# Reading an antibody interface with a DUF3168 protein

An aspartate sits on a helix of our target, a DUF3168 domain-containing protein from Actinomycetes, and offers its charged side chain to an antibody Fv. What should the antibody place around it?

The target sequence: MPVLAAWPPAARIVGAVVDDVGTVVGETGTDLLVLLQGGQRVIRVRRIGGTDDRVTDIARIDVRVYAVDLSNAEVGSESVRQCLLSGPVATAHGVLDRAETEVGPQEVPSPDPENYRVVSATYRVSVRRR

The starting antibody: VH: QVQLQESGPGLVKPSETLSLTCTVSGFSISHYNLHWVRQAPGKGLEWLGVINPTEKTYYNTPFTSRLTISVDTSKNQFSLKLSSVTAADTAVYYCAREKSLYFDHWGQGTLVTVSS VL: EIVLTQSPDFQSVTPKEKVTITCRASQSVGKYLHWYQQKPDQSPKLLIKHISELQSGIPSRFSGSGSGTDFTLTINSLEAEDAATYYCQQYNKGSYTFGQGTKLEIK

Predicted structure:
């Protein structure tokens, strides 16, 4: 019996879906302050858990939106939410089949509150094999 | 499907105000930094300024007293006004969208000639 | 203000040759150095972002390299359609600037 193909990486799929809202960065090696000082929103997408039913990968995804001021971060986080909830989206990394809000946008502690604010939301994201 | 299109008068008299509009489609204007860049005939590219999603503006130093960039989100447009123009302001004017500190999409450009 | 100086200003090149264009910044720009192609009577087109990342849809014969103050755009096997002017661009502390341009013509 052949080994089943891995699911596409849910965090990369989510990143591609929300790329319109801000600069999506990896977990390390980011020049966060440079991007923020350039007026960008920065978005960090991280898988924080999940499950599967053997057909569908059901990922828990934390999406953090960074901005110099809170209102810009809040607008960005709500835009991310609406992009994800707007139905199936094909990306270069795979298809986002469905997303549900698990924890809605809320401000979280910033590691550097003098320079930027952070708004986080958590989503349950469904991805199937290619 | 991302598109930007400049529009406005092609001829402006010296000392008057150059006014251009960029109409965008295929993306939300409130998600991106939006720029004006110009190119004098036979010359290189010159950055003029930017408006960000919170409508804050930053202008290249030589233009700070003459340049205004504004946005109309209801029309999916942003605009440039450059006051007190001279022949040195004759150029092709481009609007451009910024992603991660680079310009990923540009308009076609519109030539503006400053002449009596 | 950071000045970007490109070399050469102009180059006449033969198809299938390897072409190298340089961009030197007056101060370090980190990874925020990008390359554009502008064909006659056209708007600029993004080729390379963040020093070496190829933009989607750009042929693999284009590559970028460098660090700090010295950056290079390479066209590995030049094609006739690559005749254009090439610009580098940087961001630093609120300022966006372009190099003066490098014009390539096919011989």
């Amino acid at each position: 019996m052949p080994v089943l193909a891995a699911w596409p990486p849910a965090a990369r799929i989510v990143g591609a879906v929300v790329d319109d809202v801000g600069t999506v960065v990896g977990e390390t090696g980011t020049d966060l302050l440079v991007l923020l000082q350039g007026g960008q929103r920065v978005i960090r997408v991280r898988r924080i858990g999940g499950t599967d039913d053997r057909v569908t990968d059901i990922a828990r995804i934390d999406v953090r939106v960074y901005a110099v001021d809170l209102s810009n971060a809040e607008v960005g986080s709500e835009s991310v939410r609406q992009c994800l909830l707007s139905g199936p989206v094909a990306t270069a990394h795979g298809v986002l089949d469905r997303a549900e809000t698990e924890v809605g946008p809320q401000e979280v502690p910033s590691p550097d509150p003098e320079n930027y604010r952070v708004v986080s939301a958590t989503y349950r994201v469904s991805v199937r094999r290619r | 499907q991302v598109q930007l299109q400049e529009s406005g008068p092609g001829l402006v008299k010296p000392s008057e105000t150059l006014s251009l509009t960029c109409t965008v489609s295929g993306f939300s204007i409130s998600h991106y930094n939006l720029h004006w860049v110009r190119q004098a005939p036979g010359k290189g590219l010159e950055w003029l300024g930017v408006i960000n999603p919170t409508e804050k503006t930053y202008y290249n130093t030589p233009f700070t007293s003459r340049l205004t960039i504004s946005v109309d989100t209801s029309k999916n447009q942003f605009s440039l006004k450059l006051s007190s123009v001279t022949a040195a302001d004759t150029a092709v004017y481009y609007c451009a969208r910024e992603k991660s500190l680079y310009f990923d999409h540009w308009g076609q450009g519109t030539l503006v000639t400053v002449s009596s | 203000e950071i000045v970007l100086t490109q070399s050469p200003d102009f180059q006449s090149v033969t198809p299938k040759e390897k072409v190298t264009i340089t961009c030197r910044a007056s101060q370090s720009v980190g990874k925020y150095l990008h390359w554009y192609q502008q064909k006659p009577d056209q708007s600029p087109k993004l080729l390379i972002k963040h020093i070496s990342e190829l933009q989607s849809g750009i042929p693999s014969r284009f590559s970028g390299s460098g660090s700090g103050t010295d950056f290079t755009l390479t066209i590995n096997s030049l094609e006739a359609e690559d005749a254009a002017t090439y610009y580098c661009q940087q961001y630093n502390k609120g300022s966006y600037t372009f190099g003066q341009g490098t014009k390539l013509e096919i011989k």

That aspartate is target D20. HC and LC mark the antibody's heavy and light chains, each numbered sequentially. All structures and outcomes here are computed predictions, and none has been confirmed by experiment.

## 1. HC H31E

Is binding preserved in the HC H31E variant? No, it is predicted to fall sharply.

In CDR-H1, the histidine hydrogen-bonds to target D20 and S79 and rests against V21. With glutamate, no reliable pose emerges, so we have no new contacts to read. Repulsion from target D20 is a plausible cause. Histidine stays.

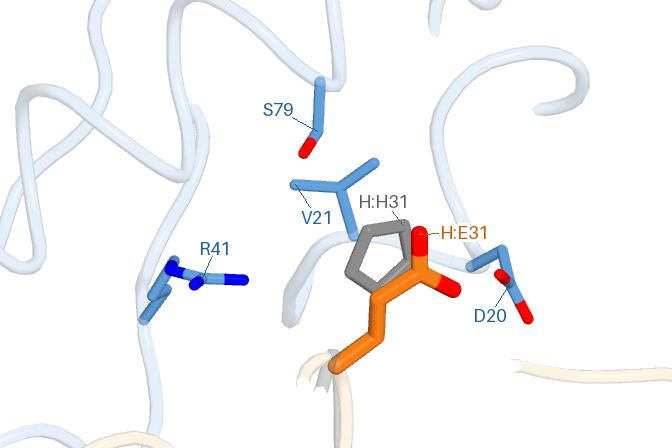
HC H31E is overlaid on the earlier pose, with the old side chain gray, the new one orange, and target D20, V21, R41 and S79 blue. Each close-up shows one of several predicted models, with close polar atoms joined by dashes; the text goes by what most predictions agree on, which may be fewer bonds.

## 2. HC P53I

Is HC P53I bad news for binding? No, good news: predicted binding rises.

The CDR-H2 proline only grazes target G39, R41 and N72. Isoleucine packs against them, although neighboring HC T54 loses its contact with N72. The branched hydrocarbon probably fills space that proline leaves open. This swap carries forward.

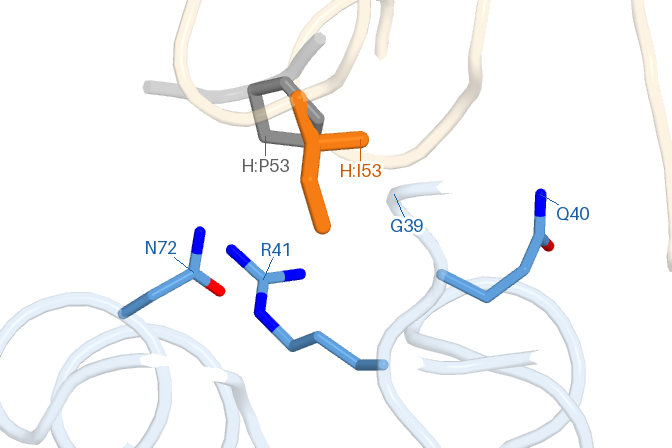
HC P53I is shown with target G39, Q40, R41 and N72.

## 3. LC K31E

Would you call LC K31E a gain, a loss or neutral? A predicted loss.

This CDR-L1 lysine lies just within reach of target D31. Glutamate puts a negative charge beside that aspartate, and the like charges probably repel. Lysine stays.

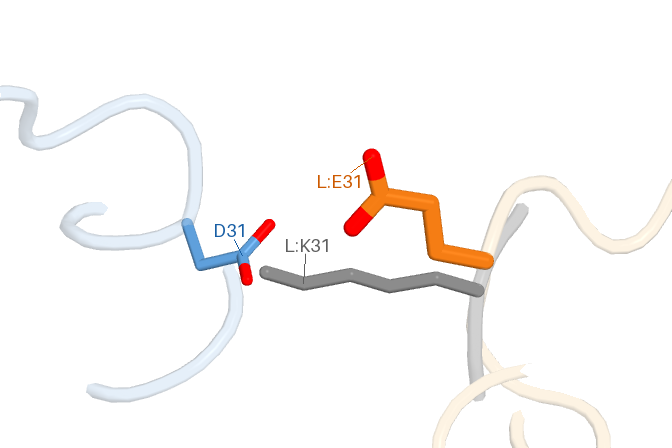
LC K31E is shown with target D31.

## 4. LC N92S

Does LC N92S bind more strongly than the best design so far? No, modelled binding is about the same.

Neither asparagine nor serine keeps a consistent contact with the target from this CDR-L3 position, which may explain the indifference. The swap is not kept.

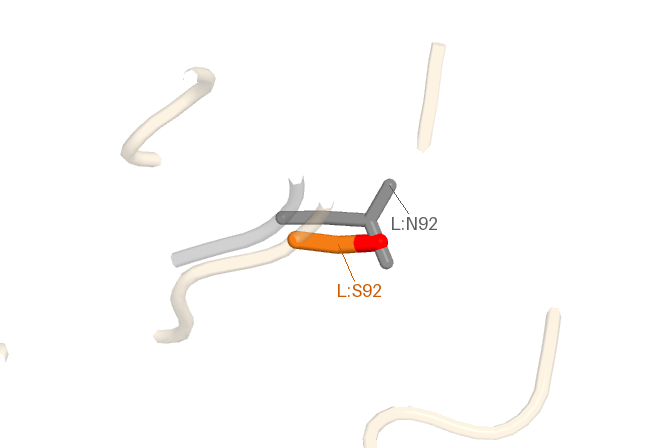
LC N92S is shown with no target residue close enough to draw.

## 5. HC Y32H

True or false: HC Y32H boosts affinity? True, predicted affinity goes up.

The CDR-H1 tyrosine leans on target D20 and hydrogen-bonds to it. Histidine bonds to both the side chain and the backbone of D20. Its smaller ring, with nitrogens that can donate or accept hydrogen bonds, seems better matched to this spot. The swap joins HC P53I.

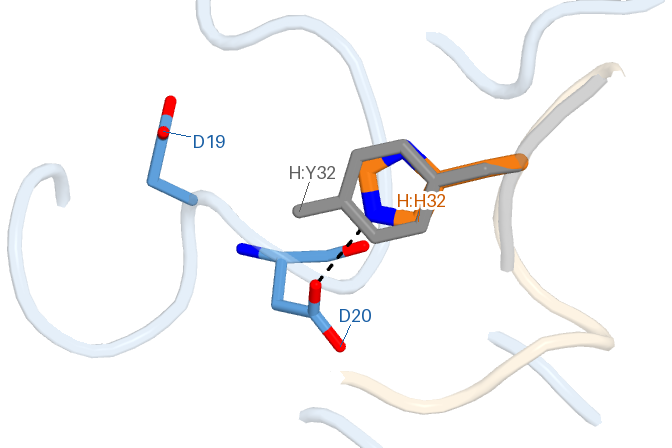
HC Y32H is shown with target D19 and D20.

## 6. HC S30E/L101Y

Does binding hold up in the HC S30E/L101Y variant? No, it is predicted to weaken.

At HC position 30 in CDR-H1, serine and glutamate alike only brush target R41. In CDR-H3, tyrosine keeps leucine's packing against target L35 and adds packing and hydrogen bonds at V34 and G38, bonding to their backbone. HC H31 also gains a bond to target S79, and HC H32 settles against D20.

These richer contacts do not explain the loss, and we cannot blame either swap alone. Both are dropped.

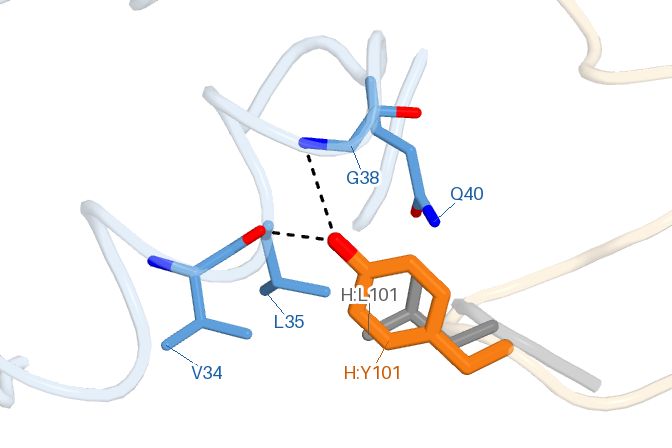
HC L101Y is shown with target V34, L35, G38 and Q40.

## 7. LC Y91G

Does LC Y91G spell trouble? Yes, computed binding suffers.

The CDR-L3 tyrosine lies against V34 on a target helix. Glycine has no side chain and makes no lasting contact, so the likely cost is lost hydrophobic packing, perhaps with a looser loop. Tyrosine stays.

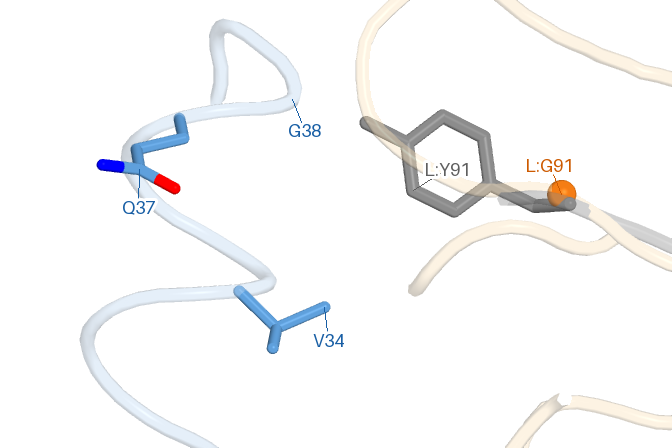
LC Y91G is shown with target V34, Q37 and G38.

## 8. LC K31R

Is LC K31R a gain, a loss or neutral? Neutral, by prediction.

In the best design so far, this lysine now packs against target D31 and forms a salt bridge with it. Arginine does the same. Together with the glutamate result, this suggests that charge matters more here than exact shape. Lysine is retained.

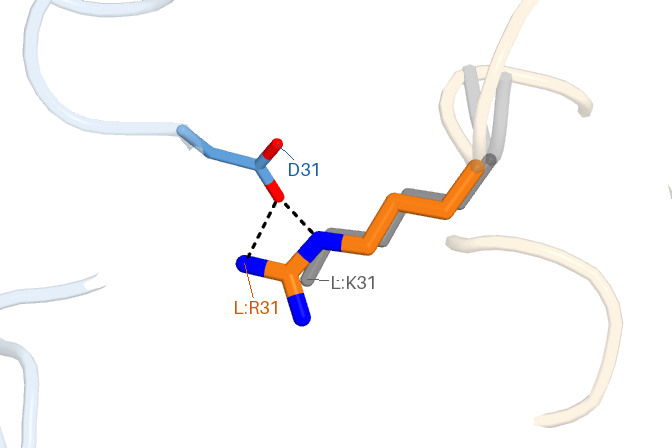
LC K31R is shown with target D31.

## 9. HC H31N/N52Q

Does HC H31N/N52Q bring stronger binding than the best design so far? Yes, stronger binding is predicted.

At HC position 31, asparagine keeps histidine's packing against target D20 and V21 and its current hydrogen bond to R41, while adding a bond to D20. In CDR-H2, HC N52 rests against target G39, whereas the longer glutamine hydrogen-bonds to the backbone of G38. HC I53 loses its contact with G39.

Either new bond could help, and this variant alone cannot separate them. Both swaps carry forward.

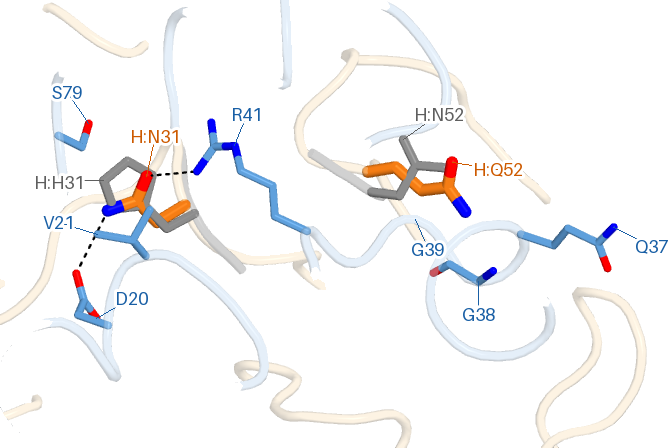
HC H31N/N52Q is shown with target D20, V21, Q37, G38, G39, R41 and S79.

## 10. HC N31Y

True or false: HC N31Y raises affinity? False; expected affinity goes down.

Tyrosine packs against target S79 and hydrogen-bonds to it, but gives up asparagine's contacts with D20, V21 and R41. It is probably too long to sit where asparagine or histidine fits. Asparagine stays.

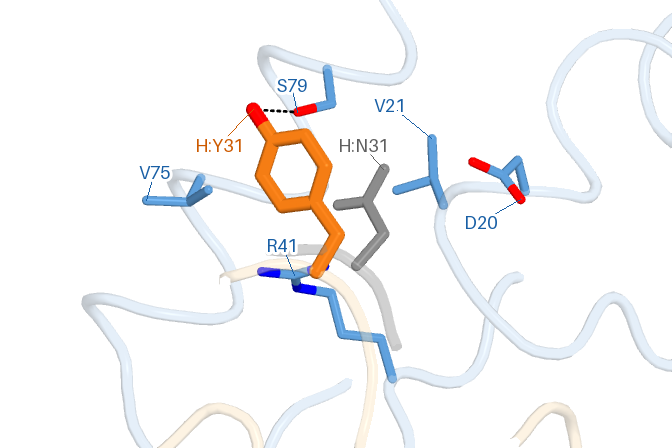
HC N31Y is shown with target D20, V21, R41, V75 and S79.

## 11. HC N31H

Is binding preserved with HC N31H? Yes, predicted binding is essentially unchanged.

Histidine still nestles against target D20 and V21 and bonds to R41, lacking only the hydrogen bond to D20. Since undoing this half of the earlier pair costs so little, HC N52Q probably supplies most of that gain. We continue with asparagine.

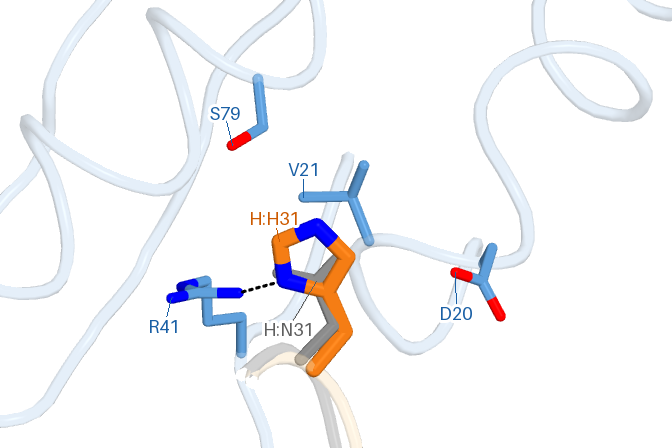
HC N31H is shown with target D20, V21, R41 and S79.

## 12. HC N33Q

Is HC N33Q bad news for binding? Yes, modelled binding suffers badly.

This CDR-H1 asparagine hydrogen-bonds to the backbone of target G38. Glutamine finds no stable contact, and the pose shifts: HC H32 loses its bonds to target D20, and HC I53 leaves N72. The amide is the same, so the extra methylene probably spoils its placement. The very substitution that appears helpful at HC position 52 is rejected here.

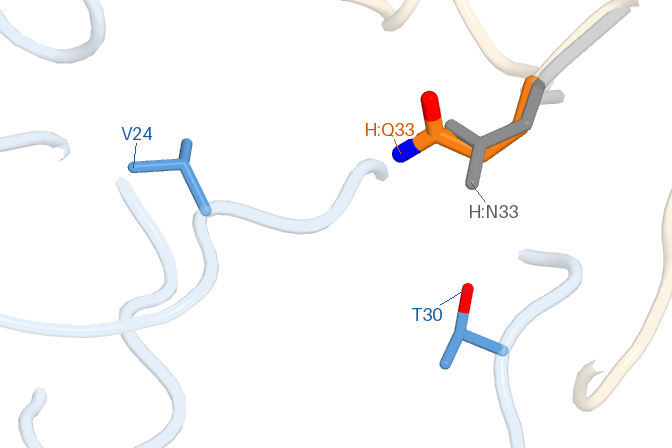
HC N33Q is shown with target V24 and T30, with the old binder overlaid on the new pose.

## 13. HC T54A

Gain, loss or neutral for HC T54A? The prediction is neutral.

The CDR-H2 threonine touches target N72. Alanine loses that contact, as does neighboring HC I53, which suggests that packing against N72 contributes little. The swap is not kept.

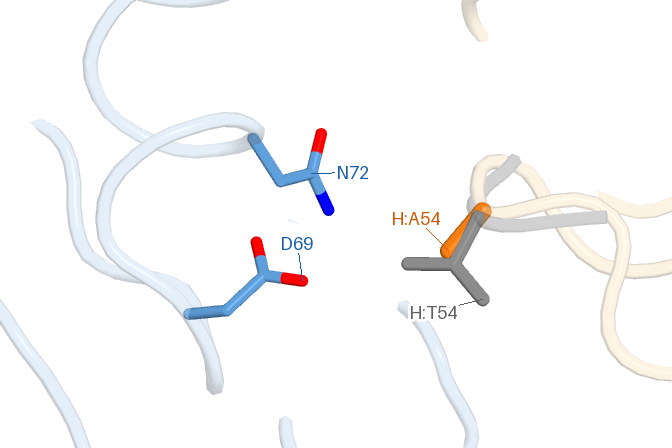
HC T54A is shown with target D69 and N72.

## 14. HC T54Y/S100L

Does HC T54Y/S100L bind more tightly than the best design so far? No, predicted binding is far weaker.

Tyrosine keeps threonine's contact with target N72, extends to G39 and V68, and bonds to the V68 backbone. In CDR-H3, serine hydrogen-bonds to target T23 and, through its own backbone, to Q40; leucine instead packs against T23 and L35.

Elsewhere, HC R97 loses its salt bridge with target D20, and HC K99 its bond to the G22 backbone. HC N31 gains a bond to the D20 backbone, and HC I53 trades N72 for G39. Disruption of the polar contacts of CDR-H3 may outweigh the additions, but neither swap is tested alone. Both are dropped.

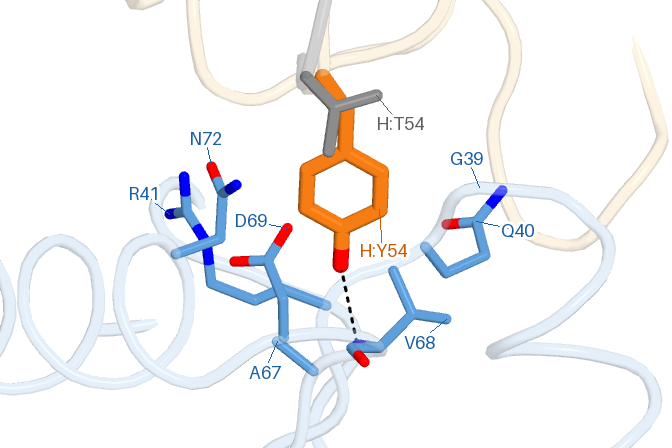
HC T54Y is shown with target G39, Q40, R41, A67, V68, D69 and N72.

## 15. HC S30D

True or false: HC S30D improves affinity? False; computed affinity stays about level.

Serine only skims target R41. Aspartate might seem a natural salt-bridge partner, yet it makes only a hydrogen bond to R41 through its own backbone, while HC I53 slips off target N72. The added charge appears to go unused, and serine stays.

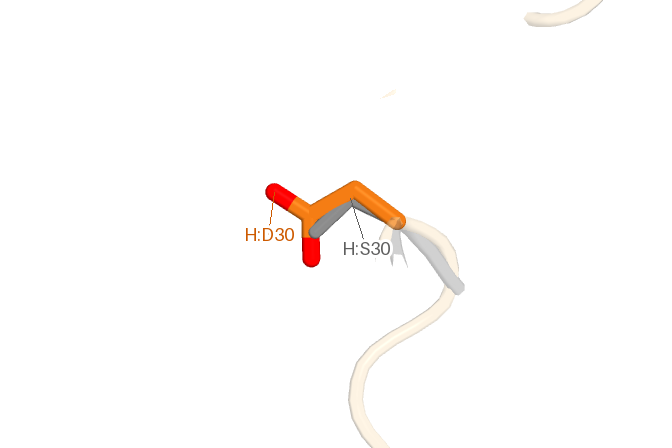
HC S30D is shown with no target residue close enough to draw.

## What this target wants

The best design overall is variant 9, which carries HC H31N/Y32H/N52Q/P53I and is predicted to bind far better than the start.

Its sequence: VH: QVQLQESGPGLVKPSETLSLTCTVSGFSISNHNLHWVRQAPGKGLEWLGVIQITEKTYYNTPFTSRLTISVDTSKNQFSLKLSSVTAADTAVYYCAREKSLYFDHWGQGTLVTVSS VL: EIVLTQSPDFQSVTPKEKVTITCRASQSVGKYLHWYQQKPDQSPKLLIKHISELQSGIPSRFSGSGSGTDFTLTINSLEAEDAATYYCQQYNKGSYTFGQGTKLEIK

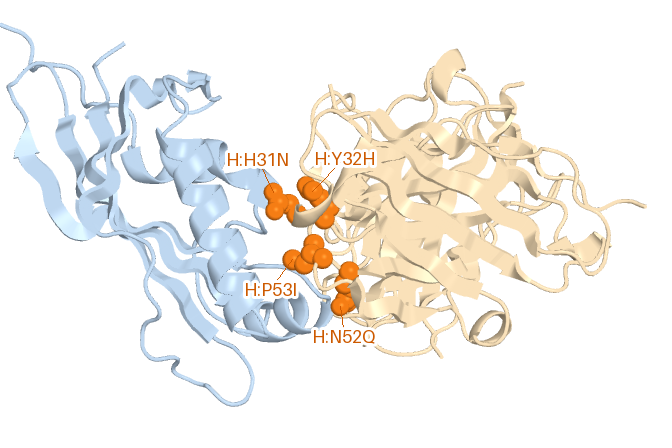
The final complex shows the target in pale blue and the binder in pale orange, with side chains that differ from the start as orange spheres.

Around target D20, the predictions favor compact hydrogen-bonding residues: asparagine or histidine at HC position 31, and histidine at HC 32. At the backbone of target G38, they favor amides of the proper reach, asparagine at HC 33 and probably glutamine at HC 52. Hydrophobic packing is favored from HC I53 against target R41 and from LC Y91 against target V34, while LC 31 does best with lysine or arginine facing target D31.

The modelled interface also supports keeping CDR-H3 intact, though its residues are not tested singly. HC R97 and K99 pair with target D20 and D19, HC E98 and S100 bond to target Q40 and T23, and HC L101 covers target L35.

The predictions tolerate the small swaps HC S30D, HC T54A and LC N92S. They disfavor glutamate at position 31 of either antibody chain, tyrosine at HC 31, a longer amide at HC 33, and removal of the ring at LC 91. Nor do they reward extra contact for its own sake, since both paired variants that add a tyrosine reach new target residues and still fare worse.